Researcher: The target's only tryptophan sits on a strand at the binding site. The protein is a Mu-like prophage FluMu N-terminal domain-containing protein from Pseudomonas abyssi, possibly just one domain of it, and the binder is a nanobody.

Target: MPSAEAAKEGAAVEALWIRSVPESFRRCGFRFTREGFGIALDALTDEQIETLESDPNLVVERTSVTAEDDAE

Starting nanobody: QVQLQESGGGLVQAGGSLRLSCAASGTISSIYSMGWYRQAPGKEREFVATIYSGGSTNYADSVKGRFTISRDNAKNTVYLQMNSLKPEDTAVYYCAVRIFERPGGITLRRYWGQGTQVTVSS

Computed backbone of the complex, before any changes:
């Protein structure tokens, strides 16, 4: 039976961690802060990714994370 | 710190409907997905449905066509609309959220709610 829970079994999730150079900055419908936050690549179009990665007000880190951790 | 509050469980007759809600609060700016799992007595916890931050959804085969997951982004709340309920759907339903976090390196963590009982009588 194919699993509908592929992300549960340790599949890698490709993501960007994006923080803003200024304290607050809006782009592509998001509000970024200096702390930043993560966005999965599959939640973005290729055009959005290019826009975010090229903006001088944003610092973008590409990463691959495993989805197996459970927090208590 | 992340807190999940489920609601909407109860007793319903077969063929009936229920809507579960789960509100997430705390350090939740990086939600990757929100979803539902269930556990019936004597069985392992099983996947029910997930909605991802981009809007795509995924369902267990046993609930496709009967259950619908949706999300209110402004409230950080996920819903599970359960229609055409069967006695086999009887279980404790758990909300789960998965969040990108940065404790030294970027990780993806899953948080669980306390569960809400759904009982479907014949």
């Amino acid at each position: 039976m194919p699993s509908a829970e592929a992300a549960k079994e340790g599949a890698a999730v490709e993501a960007l961690w994006i923080r803003s150079v200024p304290e607050s900055f809006r782009r592509c419908g998001f509000r970024f802060t200096r702390e930043g936050f993560g966005i999965a690549l599959d939640a973005l179009t290729d055009e959005q990714i290019e826009t975010l990665e090229s903006d001088p007000n944003l610092v973008v880190e590409r990463t691959s994370v495993t989805a197996e951790d459970d927090a208590e | 710190q992340v807190q999940l509050q489920e609601s909407g469980g109860g007793l319903v007759q077969a063929g009936g409907s229920l809507r579960l809600s789960c509100a997430a609060s705390g350090t939740i700016s990086s939600i990757y997905s929100m979803g539902w799992y269930r556990q019936a007595p004597g069985k392992e916890r099983e996947f029910v449905a997930t909605i991802y931050s981009g809007g795509s959804t995924n369902y267990a085969d046993s609930v496709k066509g009967r259950f619908t997951i949706s999300r209110d982004n402004a409230k950080n709340t996920v819903y599970l609309q359960m229609n055409s309920l069967k006695p086999e759907d009887t279980a404790v339903y758990y909300c789960a959220v998965r969040i990108f976090e940065r404790p030294g390196g970027i990780t993806l963590r899953r948080y669980w709610g306390q569960g809400t009982q759904v009982t479907v009588s014949s």

Modeller: Every structure here is a computational estimate, as is every gain, loss or neutral effect. Nanobody numbering simply follows the sequence. Each variant is compared with the reference, the best design so far.

Researcher: What does I106V do in the binder's CDR3?

Modeller: It leaves predicted binding about the same, so the reference stays. Valine, like isoleucine, rests against the target's W17, T63 and V65, although the binder's nearby L108 loses touch with the target's V13 and V65.

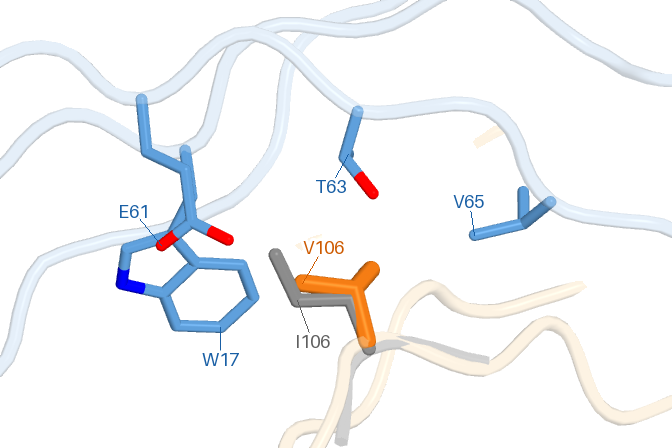
I106V beside the target's W17, T63 and V65, with the old side chain gray, the new one orange and target residues blue. Each close-up shows one of several predicted models, with close polar atoms joined by dashes; only those that persist from model to model count as bonds in the text.

Researcher: And I106Y?

Modeller: That is a poorer predicted binder. Tyrosine keeps the same neighbours and adds a hydrogen bond to the target's E61, so the contacts don't explain the loss. The ring may be too bulky here.

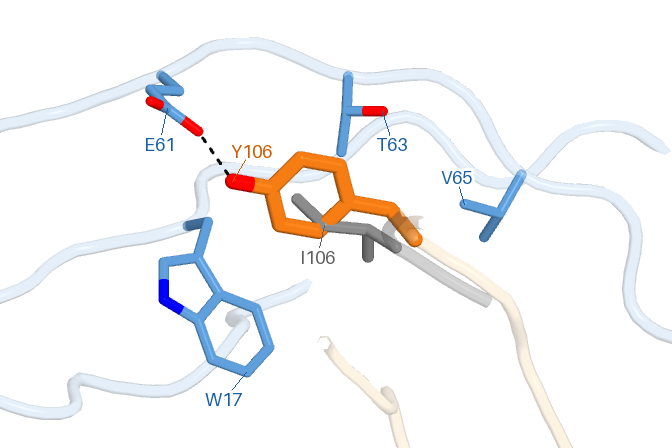
I106Y with the target's W17, E61, T63 and V65.

Researcher: What about S30A in CDR1?

Modeller: It is less likely to bind, by the model. Serine hydrogen-bonds to the backbone of the target's G38, whereas alanine only leans on the target's F37. The missing hydroxyl probably matters, though the binder's framework F47 also leaves the target's E5.

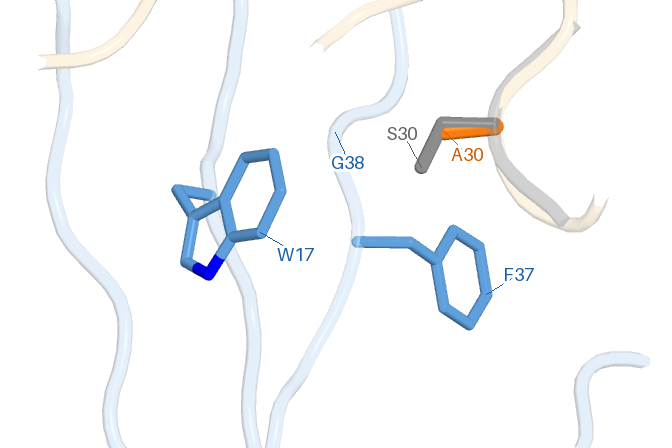
S30A near the target's F37 and G38.

Researcher: How does L108I in CDR3 compare?

Modeller: It scores level with the reference and is not kept. Both isomers cover the target's V13, V65 and A67, a hydrophobic patch that seems to accept either shape. A backbone hydrogen bond to the target's E68 appears, while the binder's F47 loses the target's E5.

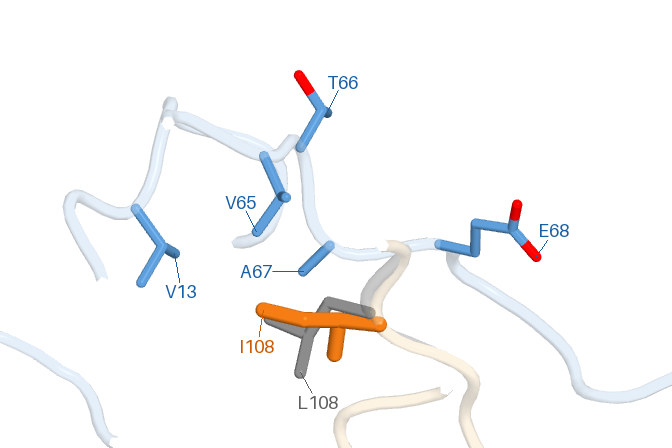
L108I among the target's V13, V65, A67 and E68.

Researcher: What happens with N58E in CDR2 plus P103G in CDR3?

Modeller: The pair is a predicted gain and becomes the reference. Asparagine touched the target's A4 and hydrogen-bonded to its backbone; glutamate instead lies against the target's K8, whose positive charge may suit it. Neither proline nor glycine makes a lasting target contact, but glycine could loosen the loop, so neither replacement can take sole credit.

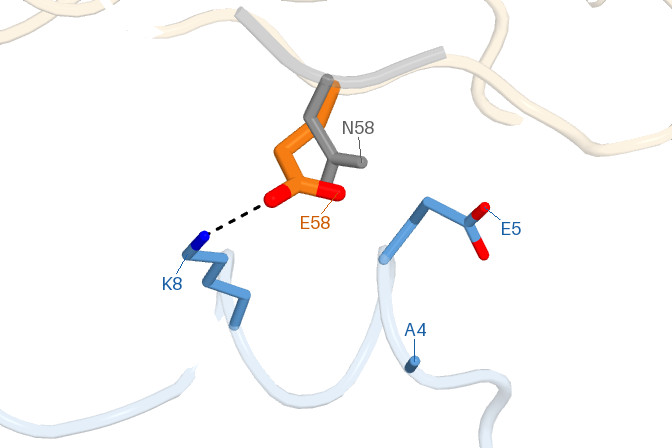
N58E with the target's A4, E5 and K8.

Researcher: And R102T with I106M, both in CDR3?

Modeller: That variant scores far below the reference. Threonine still meets the target's W17 but loses arginine's salt bridge to the target's E61. Methionine keeps isoleucine's partners, while the binder's F100 slips off the target's V13. The lost bridge is a plausible cause, but the two replacements can't be separated.

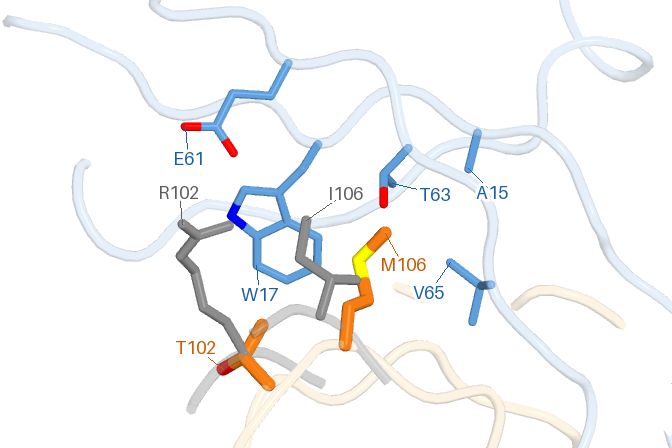
R102T and I106M around the target's W17, E61, T63 and V65.

Researcher: Does T107R in CDR3 change anything?

Modeller: Predicted binding holds steady, and threonine stays. Either side chain only grazes the target's V65 and E68, so the added positive charge finds no firm partner.

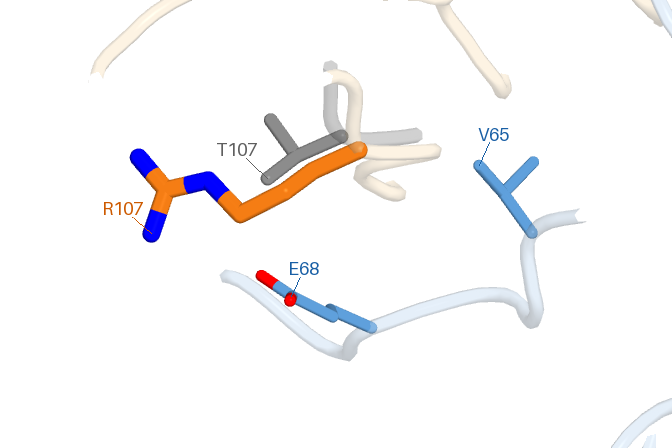
T107R near the target's V65 and E68.

Researcher: What of G54N in CDR2?

Modeller: It is a better predicted binder and is carried forward. Glycine hardly reached the target's A43. Asparagine settles against the target's helical D42 and A43 and hydrogen-bonds to D42, so a neutral amide appears to suit this acidic spot. The binder's E58 and R98 also pick up contacts elsewhere.

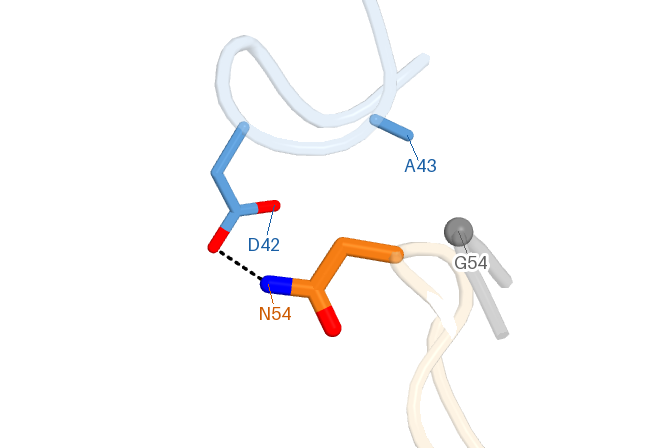
G54N beside the target's D42 and A43.

Researcher: How about R102Q together with T107D?

Modeller: Together they give a predicted loss. Glutamine stays against the target's W17 but gives up the salt bridge to its E61. Aspartate brings a negative charge close to the target's E68, where threonine made no real contact. Lost attraction and new repulsion could both contribute.

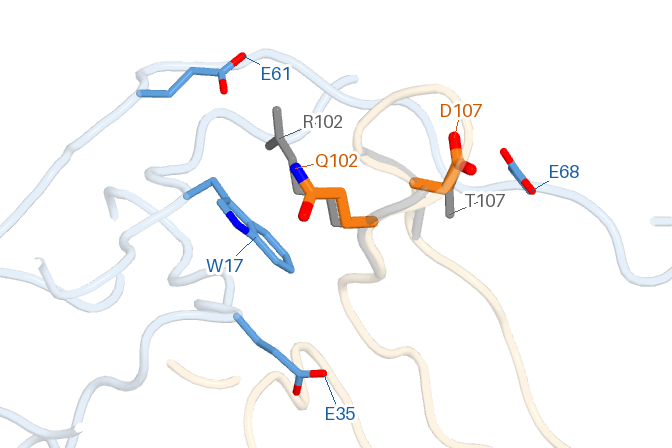
R102Q and T107D with the target's W17, E61 and E68.

Researcher: And I106V on the current reference?

Modeller: Again the prediction is essentially unchanged, and isoleucine stays. Valine keeps the target's W17, T63 and V65, which suggests that isoleucine's extra carbon is dispensable.

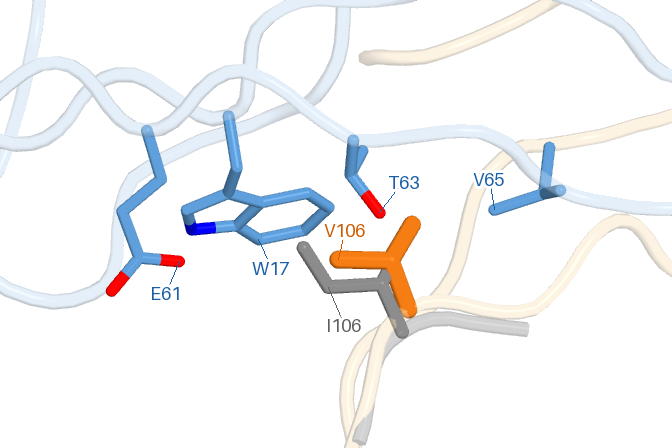
I106V against the target's W17, T63 and V65.

Researcher: What does F100K do in CDR3?

Modeller: It is far less likely to bind, by the model. Phenylalanine lies across the target's V13, A15, G38, I39, A40 and V65, a largely nonpolar strand surface. Lysine reaches only the target's W17, the nanobody shifts, and its S30 loses the bond to the target's G38. A flexible, charged chain is probably a poor substitute for a flat ring there.

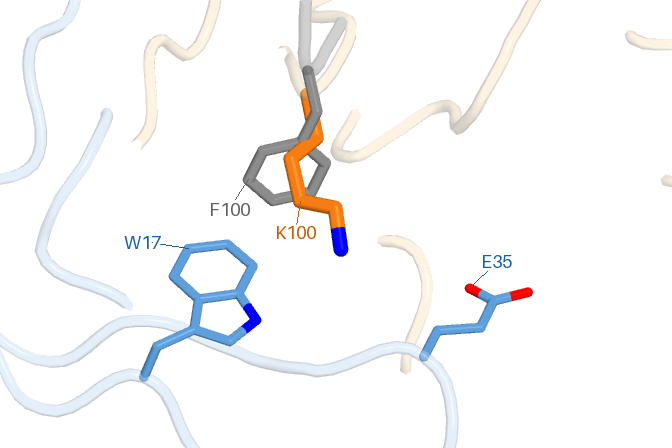
F100K near the target's W17 and E35, with the old binder laid onto the new pose.

Researcher: And S53P with N54D in CDR2?

Modeller: This pair scores below the reference. Proline sits against the target's A43, which serine only brushed. Aspartate loses asparagine's hydrogen bond to the target's D42 and puts like charges close together. Repulsion is a reasonable suspect, though proline may also constrain the loop.

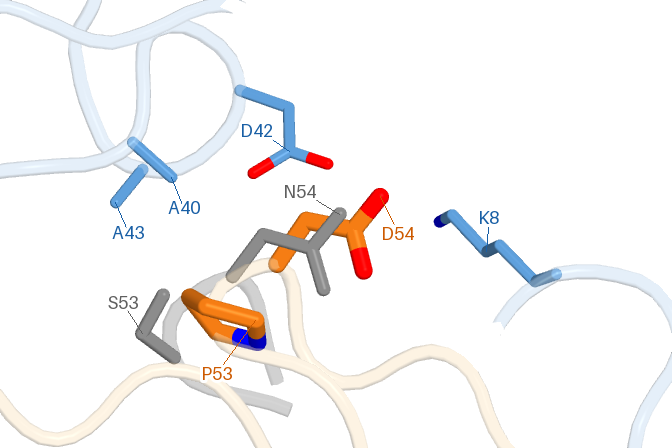
S53P and N54D by the target's A40, D42 and A43.

Researcher: What about Y52R, also in CDR2?

Modeller: It makes no clear difference to predicted binding and is not adopted. Tyrosine hydrogen-bonds to the target's E5 and lies along its K8; arginine merely skims E5. The binder's R98 and R110 also lose salt bridges to the target's E9, so the contacts don't explain the even result.

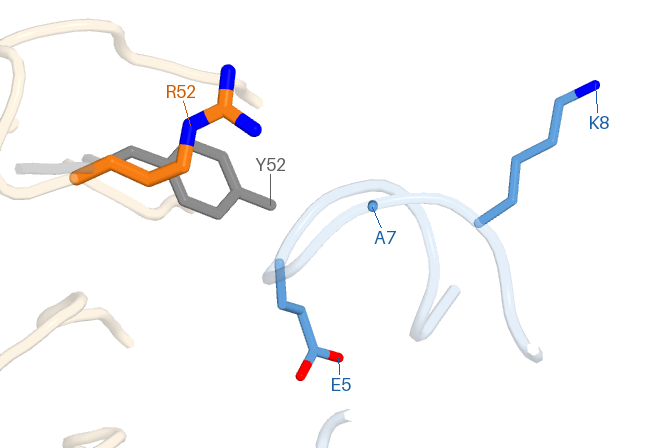
Y52R with the target's E5, A7 and K8.

Researcher: How does R98S in CDR3 fare?

Modeller: It scores above the reference and replaces it. Arginine formed a salt bridge with the target's E9, touched its A67 and bonded to its E68 backbone. Serine simply hydrogen-bonds to E9, and the binder's S33 now does too, while its S56 bonds to the target's K8. A smaller side chain may let that target helix settle better, even though some contacts elsewhere go.

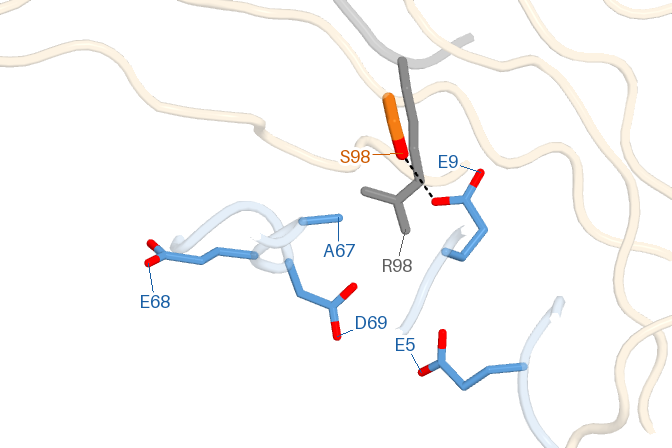
R98S with the target's E9, A67 and E68.

Researcher: And T107F?

Modeller: The result is a predicted loss. Phenylalanine, like threonine, scarcely meets the target's V65, so nothing local accounts for it. Farther away, the binder's S33 loses the target's E9, and its F47 loses the target's E5 and A6.

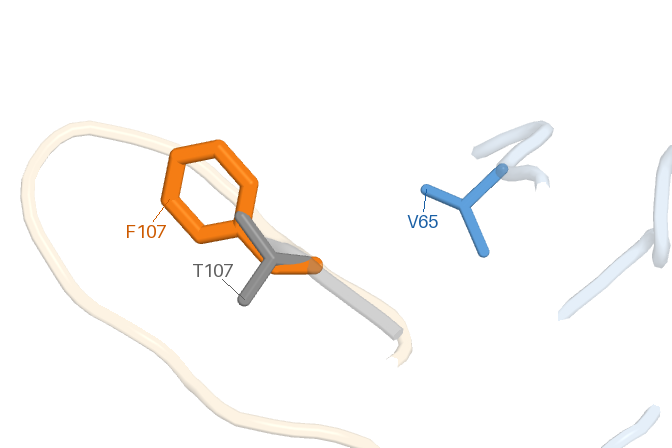
T107F near the target's V65.

Researcher: What does Y52W do?

Modeller: It makes a poorer predicted binder. Tryptophan touches the target's A4 in place of its K8, and the hydrogen bonds from the binder's S33 and S56 to the target's E9 and K8 disappear. Arginine was tolerated on an earlier reference, so the trouble may be the wide, rigid ring.

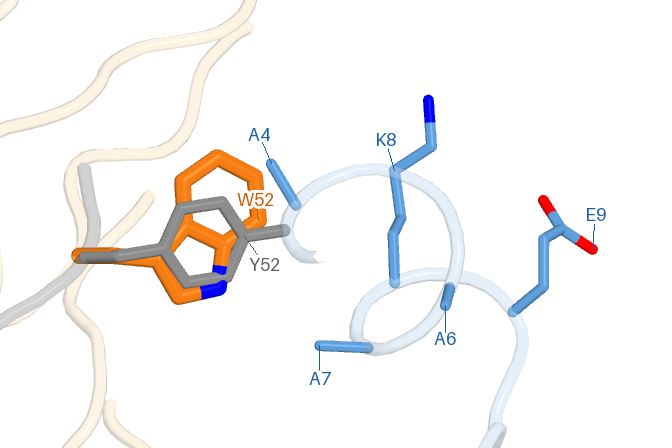
Y52W among the target's A4, K8 and E9.

Researcher: And R102Q combined with R110Y in CDR3?

Modeller: That is a large predicted loss. Glutamine touches and hydrogen-bonds to the target's W17 but lacks the salt bridge to its E61. Tyrosine contacts the target's E5 and A67, yet forfeits arginine's salt bridges to E5 and D69 and a backbone bond to D70. Removing positive charge probably hurts against so acidic a surface, though each replacement's share is unknown.

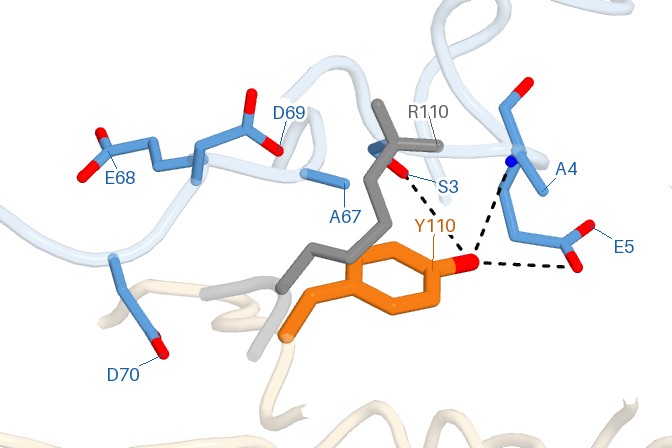
R110Y with the target's E5, A67, D69 and D70.

Researcher: What about F100V?

Modeller: It scores far below the reference, and the model cannot place the nanobody reliably. Phenylalanine covered the target's V13, A15, G38, A40 and V65. Valine is hydrophobic but much smaller, so, taken with the lysine result, both size and nonpolar character seem necessary.

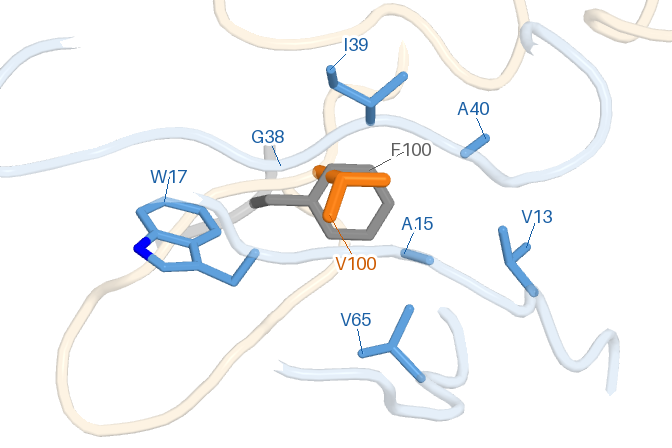
F100V with the target's V13, A15, G38, A40 and V65.

Researcher: Which design comes out best overall?

Modeller: The one carrying G54N, N58E, R98S and P103G. It is a far better predicted binder than the start, with a confidently modelled interface.

Final nanobody: QVQLQESGGGLVQAGGSLRLSCAASGTISSIYSMGWYRQAPGKEREFVATIYSNGSTEYADSVKGRFTISRDNAKNTVYLQMNSLKPEDTAVYYCAVSIFERGGGITLRRYWGQGTQVTVSS

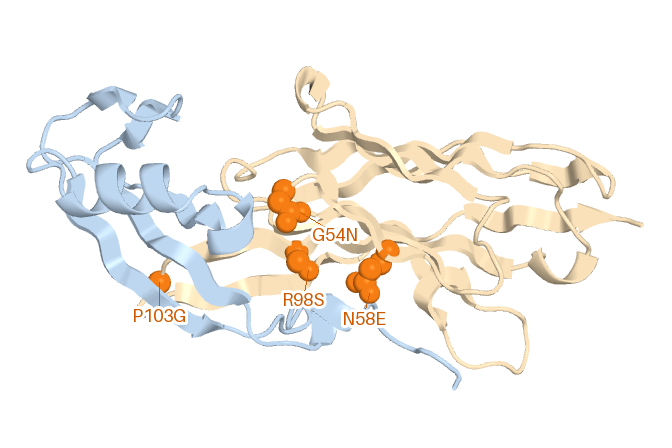
The final complex, with the target pale blue, the binder pale orange and side chains that differ from the start as orange spheres.

Researcher: So what does this target want from a binder?

Modeller: The predictions favor a large nonpolar ring at binder position 100, over the target's strands, supported by branched hydrophobic residues at 106 and 108. They favor keeping the binder's R102 by the target's W17 and E61, and its R110 by the target's E5 and D69, although those arginines were only ever replaced alongside another residue.

Around that core, they favor neutral hydrogen-bonding side chains: the binder's S30 for the target's G38 backbone, N54 for the target's D42, and a small S98 for the target's E9. The binder's E58 fits near the target's K8, with its benefit seen only together with G103.

They disfavor lysine or valine at binder position 100, alanine at 30, tryptophan at 52, tyrosine at 106 and phenylalanine at 107. On paired evidence alone, they also argue against placing acidic side chains next to the target's D42 or E68.